# Designing a minibinder for a WYL domain-containing protein

The target was a WYL domain-containing protein from Flavobacteriaceae.

Target sequence: MHRNLFIRSINEKLIIKLTFNSIEKGILTRNCIPFDFGPSRRFRDKSQRYHFLVLDGASGRHNLSILPIQIVKIELTEKHFSPSDFIKWKPNWFIKRNWGVYS

Starting binder sequence: MKYRVYFIQLNGDVKEEQIIDVKISKDQLKRLENGELVEVEPLDRYLLGEMYLYKDEEGIFARENLNGEPLDKYKVLEMERIE

Folding the sequences together gives this model.
Amino acid sequence: MHRNLFIRSINEKLIIKLTFNSIEKGILTRNCIPFDFGPSRRFRDKSQRYHFLVLDGASGRHNLSILPIQIVKIELTEKHFSPSDFIKWKPNWFIKRNWGVYS
Amino acid sequence: MKYRVYFIQLNGDVKEEQIIDVKISKDQLKRLENGELVEVEPLDRYLLGEMYLYKDEEGIFARENLNGEPLDKYKVLEMERIE
């Protein structure tokens, strides 16, 4: 189940290899920082989505918010991320985590 | 003033209309019309970096930087004053 690996990667601050189905581009694999699961005000339908910072997109880094059905595979890597490198606002997460001042 | 900005991500892996609300002043709107790059205050907390608007002959665009480095690029479809 992808949710368990996603939550583990957040708790252990692990960069993941995400394989997912893009409507425009088909099946893609990207190295990502996982950071939350929940609805986003960026989308009208309040659907719960997995949120990632993609590190190696074809046109550079970008935010990615996808539905659970779009996830094909999550693989943990040995590389860690630091929340302080990308969190610039006081967070309000749906998934609890122990990220110190960024919890 | 608050504006609702509707956009499509240009440099991402999915193409889906997204919405963000921003604070933007009359002076910032004037600078935008003059073709200047204008930093705006986002009201959405999943915006990880700094957000900018700019206008050229092809329309209005948005981009996000993270610590000064490029992150997201957007084509603005519509801006709607909401406050």

All structures and binding changes described here were computed, not measured.

## Variant 1

Tyr6Phe with Asn11Arg was predicted to destabilize the complex, and neither mutation was kept. The binder's loop residue Asn11 had hydrogen-bonded to target Arg61 and His62, whereas arginine only grazed target Glu24 in a shifted pose. Position 6, in strand 1, had hardly touched the target, making the loop mutation the likelier cause.

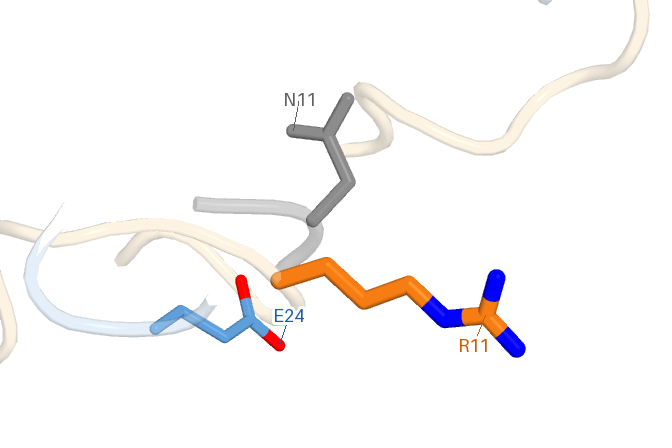
Asn11Arg near target Glu24, with the old binder overlaid on the new pose, the old side chain gray, the new one orange and the target blue. Only one of the repeated predictions is pictured each time, with dashes for its possible hydrogen bonds; some don't hold up in repeat predictions, and the text doesn't count them.

## Variant 2

The Asp13Glu and Gln18Trp variant was predicted to bind far less strongly and was dropped. In the binder's loop, Asp13 had lain against target Phe20 and Leu28 and formed salt bridges with Lys25 and Arg30. Binder Gln18, in strand 2, had contacted target Arg42 and Phe43. Either larger replacement may have fitted poorly, but no reliable pose emerged to show how.

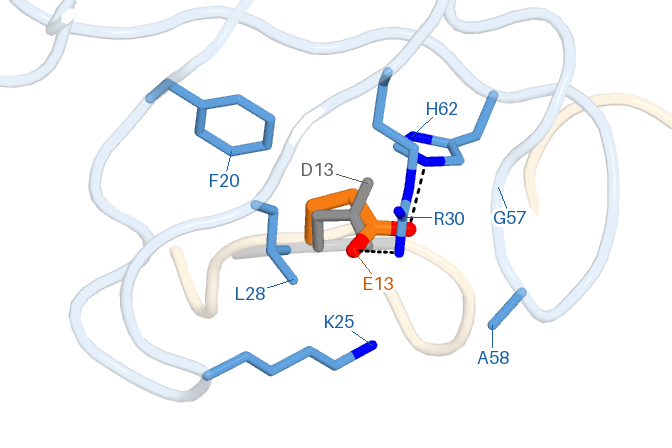
Asp13Glu among target Phe20, Lys25, Leu28, Arg30 and His62.

## Variant 3

With Ile19Phe, Leu48Gly and Asp72Asn, the binder ended up binding better in the prediction and became the best design so far. In strand 2, Phe19 kept the backbone hydrogen bond to target Arg42 and spread across Arg41 to Arg44, where isoleucine had packed only against Arg44. Loop residue Gly48 gave up leucine's hydrophobic contacts, but neighboring Leu47 took over target Phe35 and Phe86. In strand 5, Asn72 preserved hydrogen bonding to target Asn63. No single mutation could be credited.

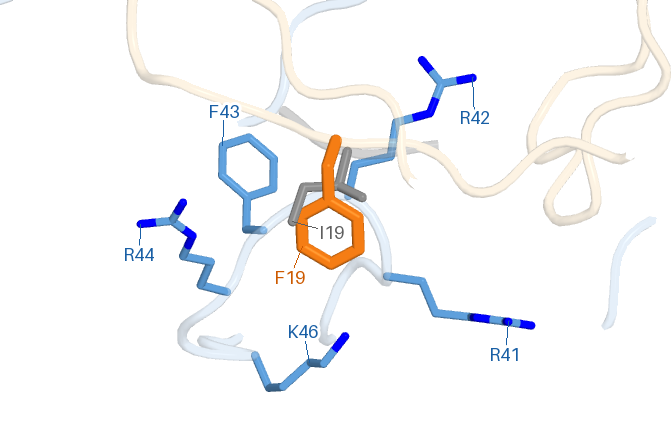
Ile19Phe beside target Arg41, Arg42, Phe43 and Arg44.

## Variant 4

In predicted binding, Gly12Asn and Gln18Ala made the binder inferior to the best design so far, and both were discarded. Loop position 12 exchanged a backbone hydrogen bond to target Lys25 for a hydrogen bond to target His62, while binder Asp13 lost its own bond to that histidine. The neighbors may have competed for it. Binder Ala18 still touched target Arg42 and Phe43, though with less side chain to offer.

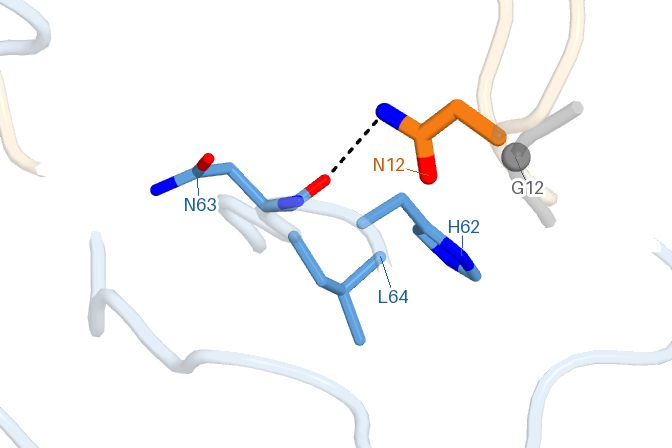
Gly12Asn near target His62, Asn63 and Leu64.

## Variant 5

Modelling Asp44Gly, Tyr46Phe and Asn72Ile suggested much poorer binding, so the set was rejected. The binder could not be placed reliably. Its loop residues Asp44 and Tyr46 had respectively touched target Arg41 and hydrogen-bonded to target Asp36, while its Asn72 had bonded to target Asn63. Each mutation removed a polar group, and any of those losses could have mattered.

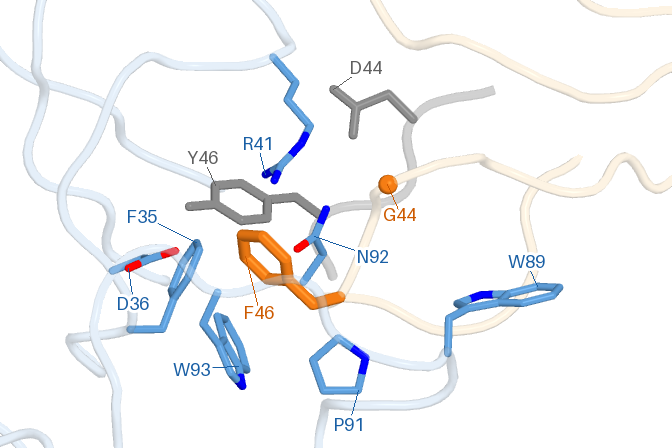
Tyr46Phe and Asp44Gly with target Phe35, Asp36, Arg41 and Trp93.

## Variant 6

Together, Lys15Ala, Glu16Leu, Leu47Glu and Asn72Ile greatly destabilized the modelled complex and were not kept. With no dependable pose, only the old contacts offered clues. Binder Lys15 had touched target Glu24, while binder Glu16 and Asn72 had made polar links to target Arg49 and Asn63. Binder Leu47 had rested on target Phe35, Leu53 and Phe86, a hydrophobic patch presumably ill suited to a carboxylate.

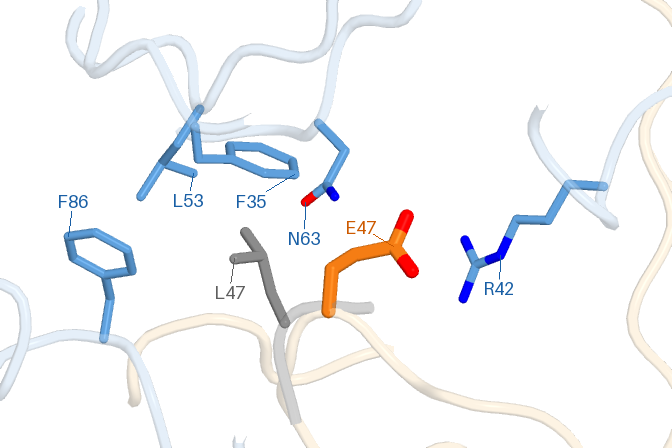
Leu47Glu overlaid on the earlier pose, near target Phe35, Leu53 and Phe86.

## Variant 7

The variant carrying Asn11His, Phe19Ser, Glu50Leu and Glu69Arg was expected to bind far less strongly and was set aside. Its placement was uncertain. Serine was probably too small to cover target Arg41 to Arg44, and leucine could not keep the salt bridge from strand 3 to target Lys88. Binder Asn11's hydrogen bonds were also at risk, whereas Glu69, in strand 5, had only brushed target Arg61.

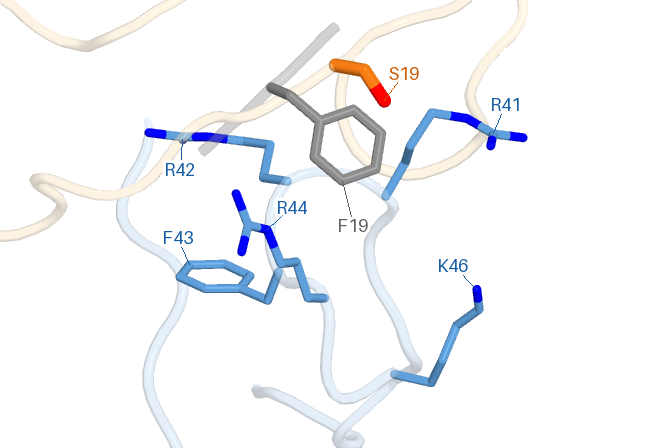
Phe19Ser beside target Arg41, Arg42, Phe43 and Arg44.

## Variant 8

As for Glu17Val, Asp44Gln and Arg45Phe, predicted binding ended up far worse, and none was retained. Binder Val17 lost glutamate's salt bridge to target Arg44, while binder Gln44 still touched target Arg41. Position 45 moved from target Trp89 to Arg41, Pro91, Asn92 and Trp93, and binder Tyr46 left target Phe35 and Asp36. The new loop packing apparently did not repay these losses.

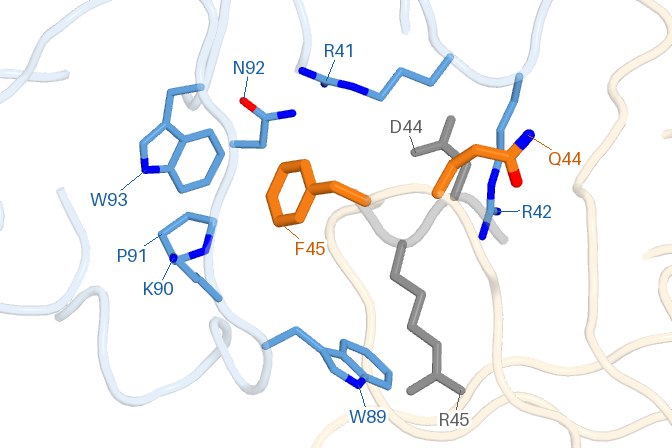
Arg45Phe and Asp44Gln with target Arg41, Trp89, Pro91 and Trp93.

## Variant 9

Phe19Tyr, Leu47Val, Gly49Pro and Leu66Ile made the binder far inferior to the best design so far in computed binding, and the set was dropped. No trustworthy pose resulted. A shorter Val47 might have fallen short of target Phe35 and Phe86, or proline might have distorted strand 3. The mutations at position 19, beside target Arg42, and position 66, beside target Phe86, could not be judged separately.

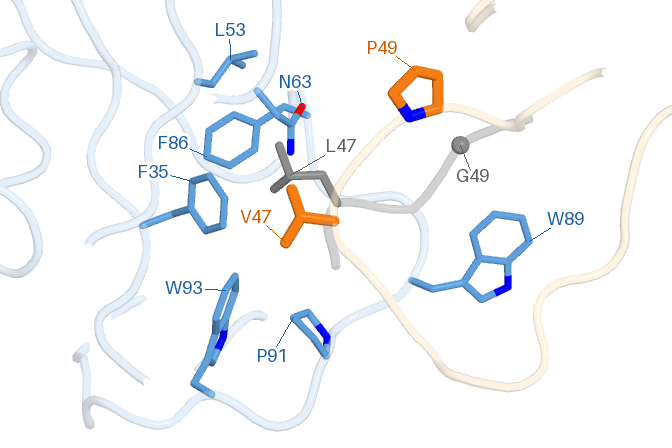
Leu47Val and Gly49Pro overlaid on the earlier pose, near target Phe35, Phe86 and Trp89.

## Variant 10

Modelling Val14Arg and Lys15Asn suggested better binding, and both loop mutations were carried forward. Valine had touched target Leu64. Arginine instead formed a salt bridge with target Glu24 and hydrogen bonds to target Gln70 and the Ser22 backbone, despite the like charge of target Arg49 nearby. Binder Asn15 kept lysine's contacts with target Glu24. The new polar links offered a plausible explanation, although the mutations were not tested apart.

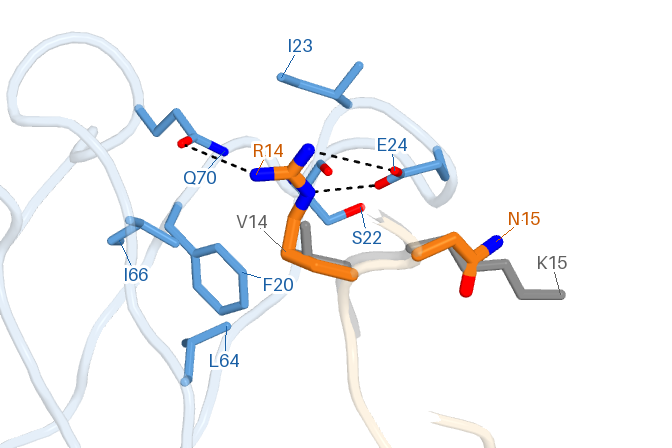
Val14Arg and Lys15Asn with target Ser22, Glu24, Leu64 and Gln70.

## Variant 11

Glu16Leu alone was predicted to destabilize the complex, so glutamate stayed. Leucine preserved the loop's packing against target Phe43 but lost the salt bridge to target Arg49. Binder Asp13 also lost contacts with target Leu28, Arg30 and His62. The charge at position 16 therefore seemed to help hold the wider loop in place.

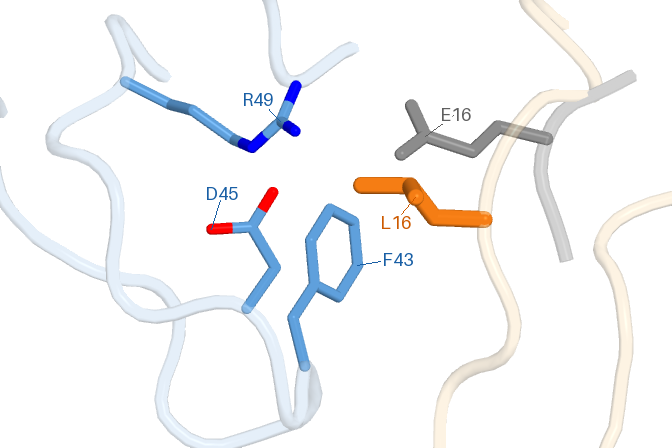
Glu16Leu beside target Phe43, Asp45 and Arg49.

## Variant 12

The Asp13Ser, Leu47Asp and Asn72Tyr variant was predicted to bind far less strongly and was rejected. It gave no convincing pose. Serine could not reproduce the salt bridge to target Arg30, and tyrosine may have crowded target Asn63. As in variant 6, an acid replaced the leucine that had covered target Phe35 and Phe86, where burying a charge would probably be costly.

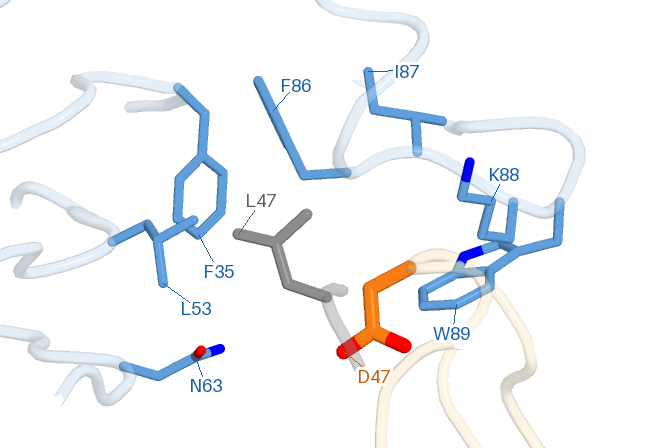
Leu47Asp overlaid on the earlier pose, near target Phe35, Leu53 and Phe86.

## Variant 13

With Gly49Ile, predicted binding ended up better, giving a new best design so far. Glycine, in strand 3, had scarcely reached target Trp89, and isoleucine only skimmed Trp89 and Asn63, so direct contact explained little. However, binder Leu47 gained backbone hydrogen bonds with target Lys88 and Trp89. A β-branched residue favors an extended backbone and may have positioned the adjacent loop for this pairing.

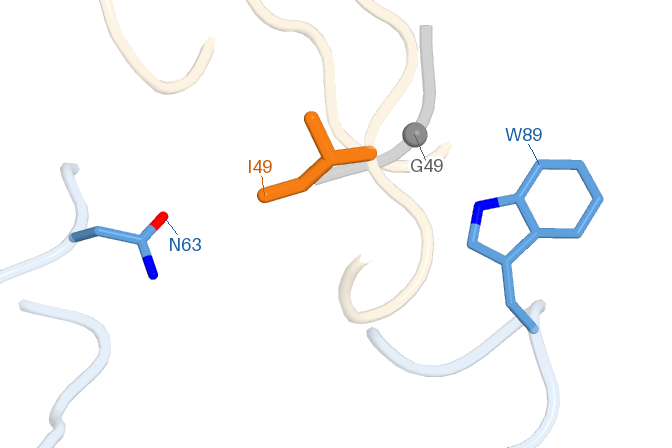
Gly49Ile near target Asn63 and Trp89.

## Variant 14

In modelled binding, Gly12Asn, Phe19Leu, Arg45Lys and Glu69Arg left the binder far inferior to the best design so far, and all were discarded. Positions 12, 45 and 69 kept their respective contacts with target Lys25, Trp89 and Arg61. Binder Leu19 held the backbone bond to target Arg42 but lost the ring's packing along Arg42 to Arg44. That loss may have contributed, as may the hydrogen bonds lost by binder Asp13 and Arg14.

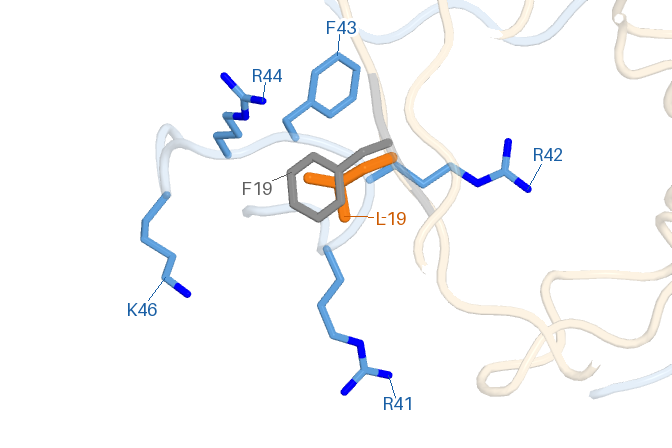
Phe19Leu beside target Arg42, Phe43 and Arg44.

## Variant 15

Modelling Leu47Phe suggested poorer binding, so leucine was retained. Phenylalanine still touched target Phe35, Phe86 and Trp93, and added Ile87 and Pro91. Yet the backbone hydrogen bonds to target Lys88 and Trp89 disappeared, as did the one from binder Gly48 to target Phe86. The larger ring apparently gained packing at the expense of backbone alignment.

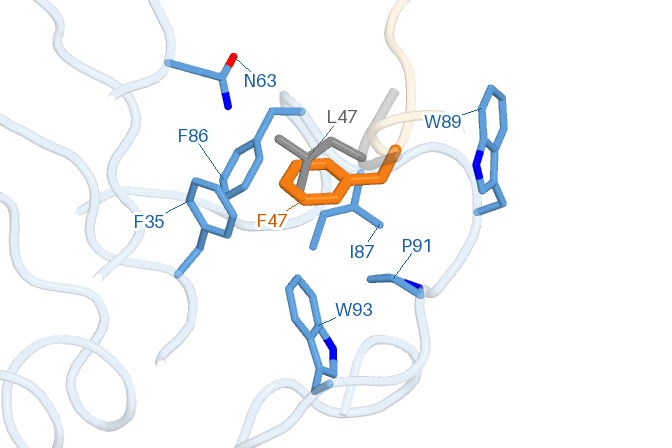
Leu47Phe among target Phe35, Phe86, Ile87, Pro91 and Trp93.

## Variant 16

Phe7Met, Gln9Met, Leu43Val and Leu66Ile together stabilized the predicted complex and were carried forward. In strand 1, Met9 settled against target His62, which glutamine had only grazed. In strand 4, Ile66 kept target Phe86 and exchanged Arg61 for Leu53, a natural partner for an aliphatic side chain. Positions 7 and 43 made little or no contact before or after. Improved packing was a plausible cause, though no mutation was isolated.

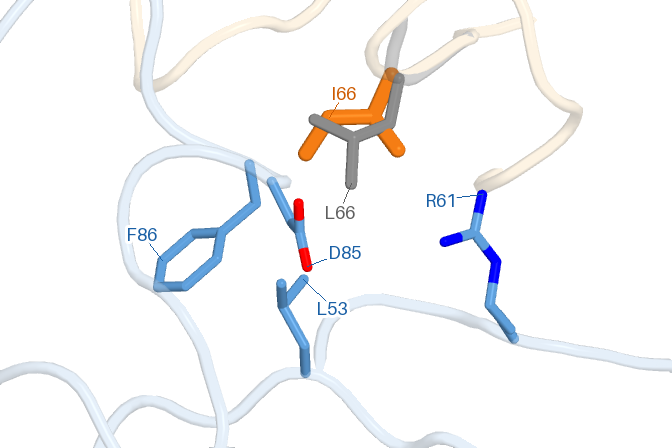
Leu66Ile with target Leu53, Arg61, Asp85 and Phe86.

## Variant 17

The Met9Asn and Gln18Asp variant was expected to bind much less strongly and was dropped. Binder Asn9 lost methionine's contact with target His62, while binder Asp18 remained against target Arg42 and Phe43. Binder Arg14 also lost contacts with target Ser22 and Glu24, suggesting a disturbance of the loop between the mutated strands.

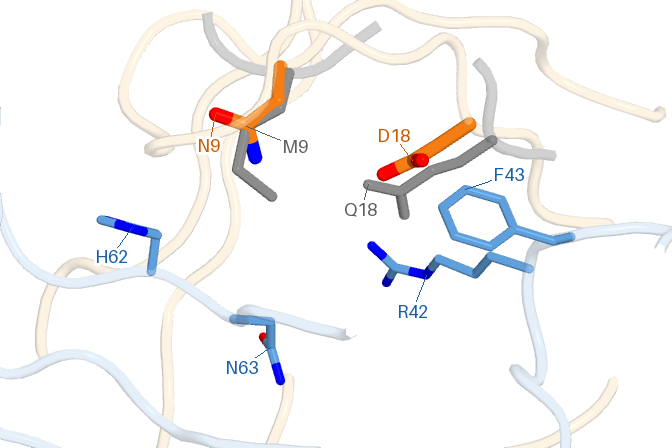
Gln18Asp and Met9Asn with target Arg42, Phe43, His62 and Asn63.

## Variant 18

As for Gly48Ile and Ile66Trp, the binder ended up binding worse in the prediction, and neither was kept. Binder Trp66 added contact with target Phe35 and a hydrogen bond to the Phe86 backbone. Binder Ile48 lay against target Ile87, Lys88 and Trp89, but positions 47 and 48 lost their backbone bonds to the target. As in variant 15, extra bulk seemed a poor exchange for that pairing.

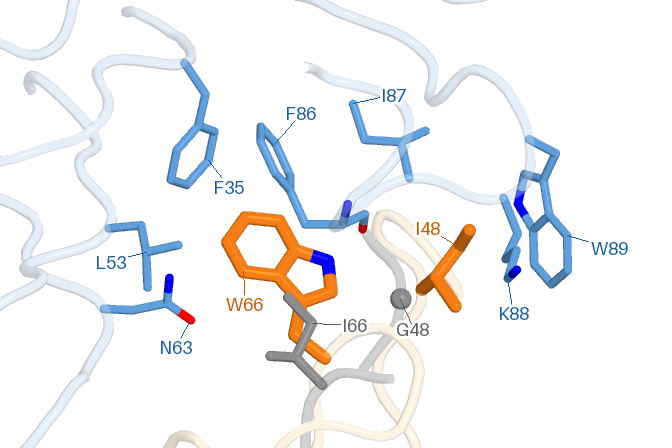
Ile66Trp and Gly48Ile with target Phe35, Leu53, Phe86, Lys88 and Trp89.

## The final design

The overall best was variant 16, with a confidently modelled interface and far better predicted binding than the start. It carried Phe7Met, Gln9Met, Val14Arg, Lys15Asn, Ile19Phe, Leu43Val, Leu48Gly, Gly49Ile, Leu66Ile and Asp72Asn.

Final binder sequence: MKYRVYMIMLNGDRNEEQFIDVKISKDQLKRLENGELVEVEPVDRYLGIEMYLYKDEEGIFARENINGEPLNKYKVLEMERIE

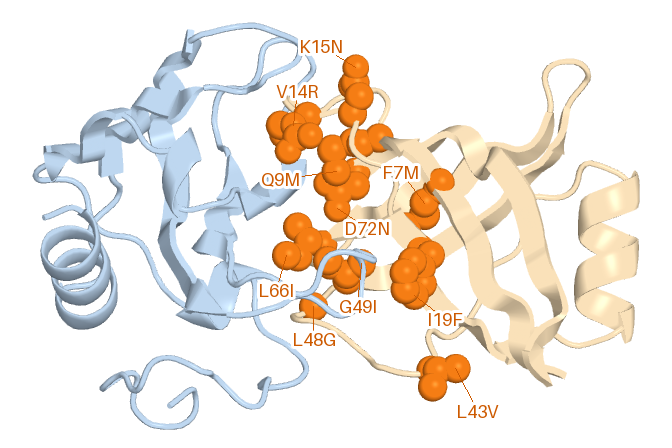
The final complex, with the target pale blue, the binder pale orange and side chains that differ from the start as orange spheres.

## What the target wanted from a binder

The predictions favored a binder loop whose backbone paired with target Phe86, Lys88 and Trp89. Single mutations supported leucine over phenylalanine at position 47, against the target's aromatic patch, and isoleucine over glycine at 49. Glycine at 48 and isoleucine at 66 were supported only in combination with other mutations.

In the binder's polar loop, the predictions favored complementary charges: Asp13 for target Arg30, Arg14 for target Glu24 and, most directly tested, Glu16 for target Arg49. Combined mutations also pointed to phenylalanine at 19 along target Arg42 and Phe43, methionine at 9 against target His62, and asparagine at 72 for hydrogen bonding to target Asn63.

The predictions disfavored variants that removed those salt bridges, put an acid at position 47, shrank Phe19, or added bulk at the cost of backbone hydrogen bonds.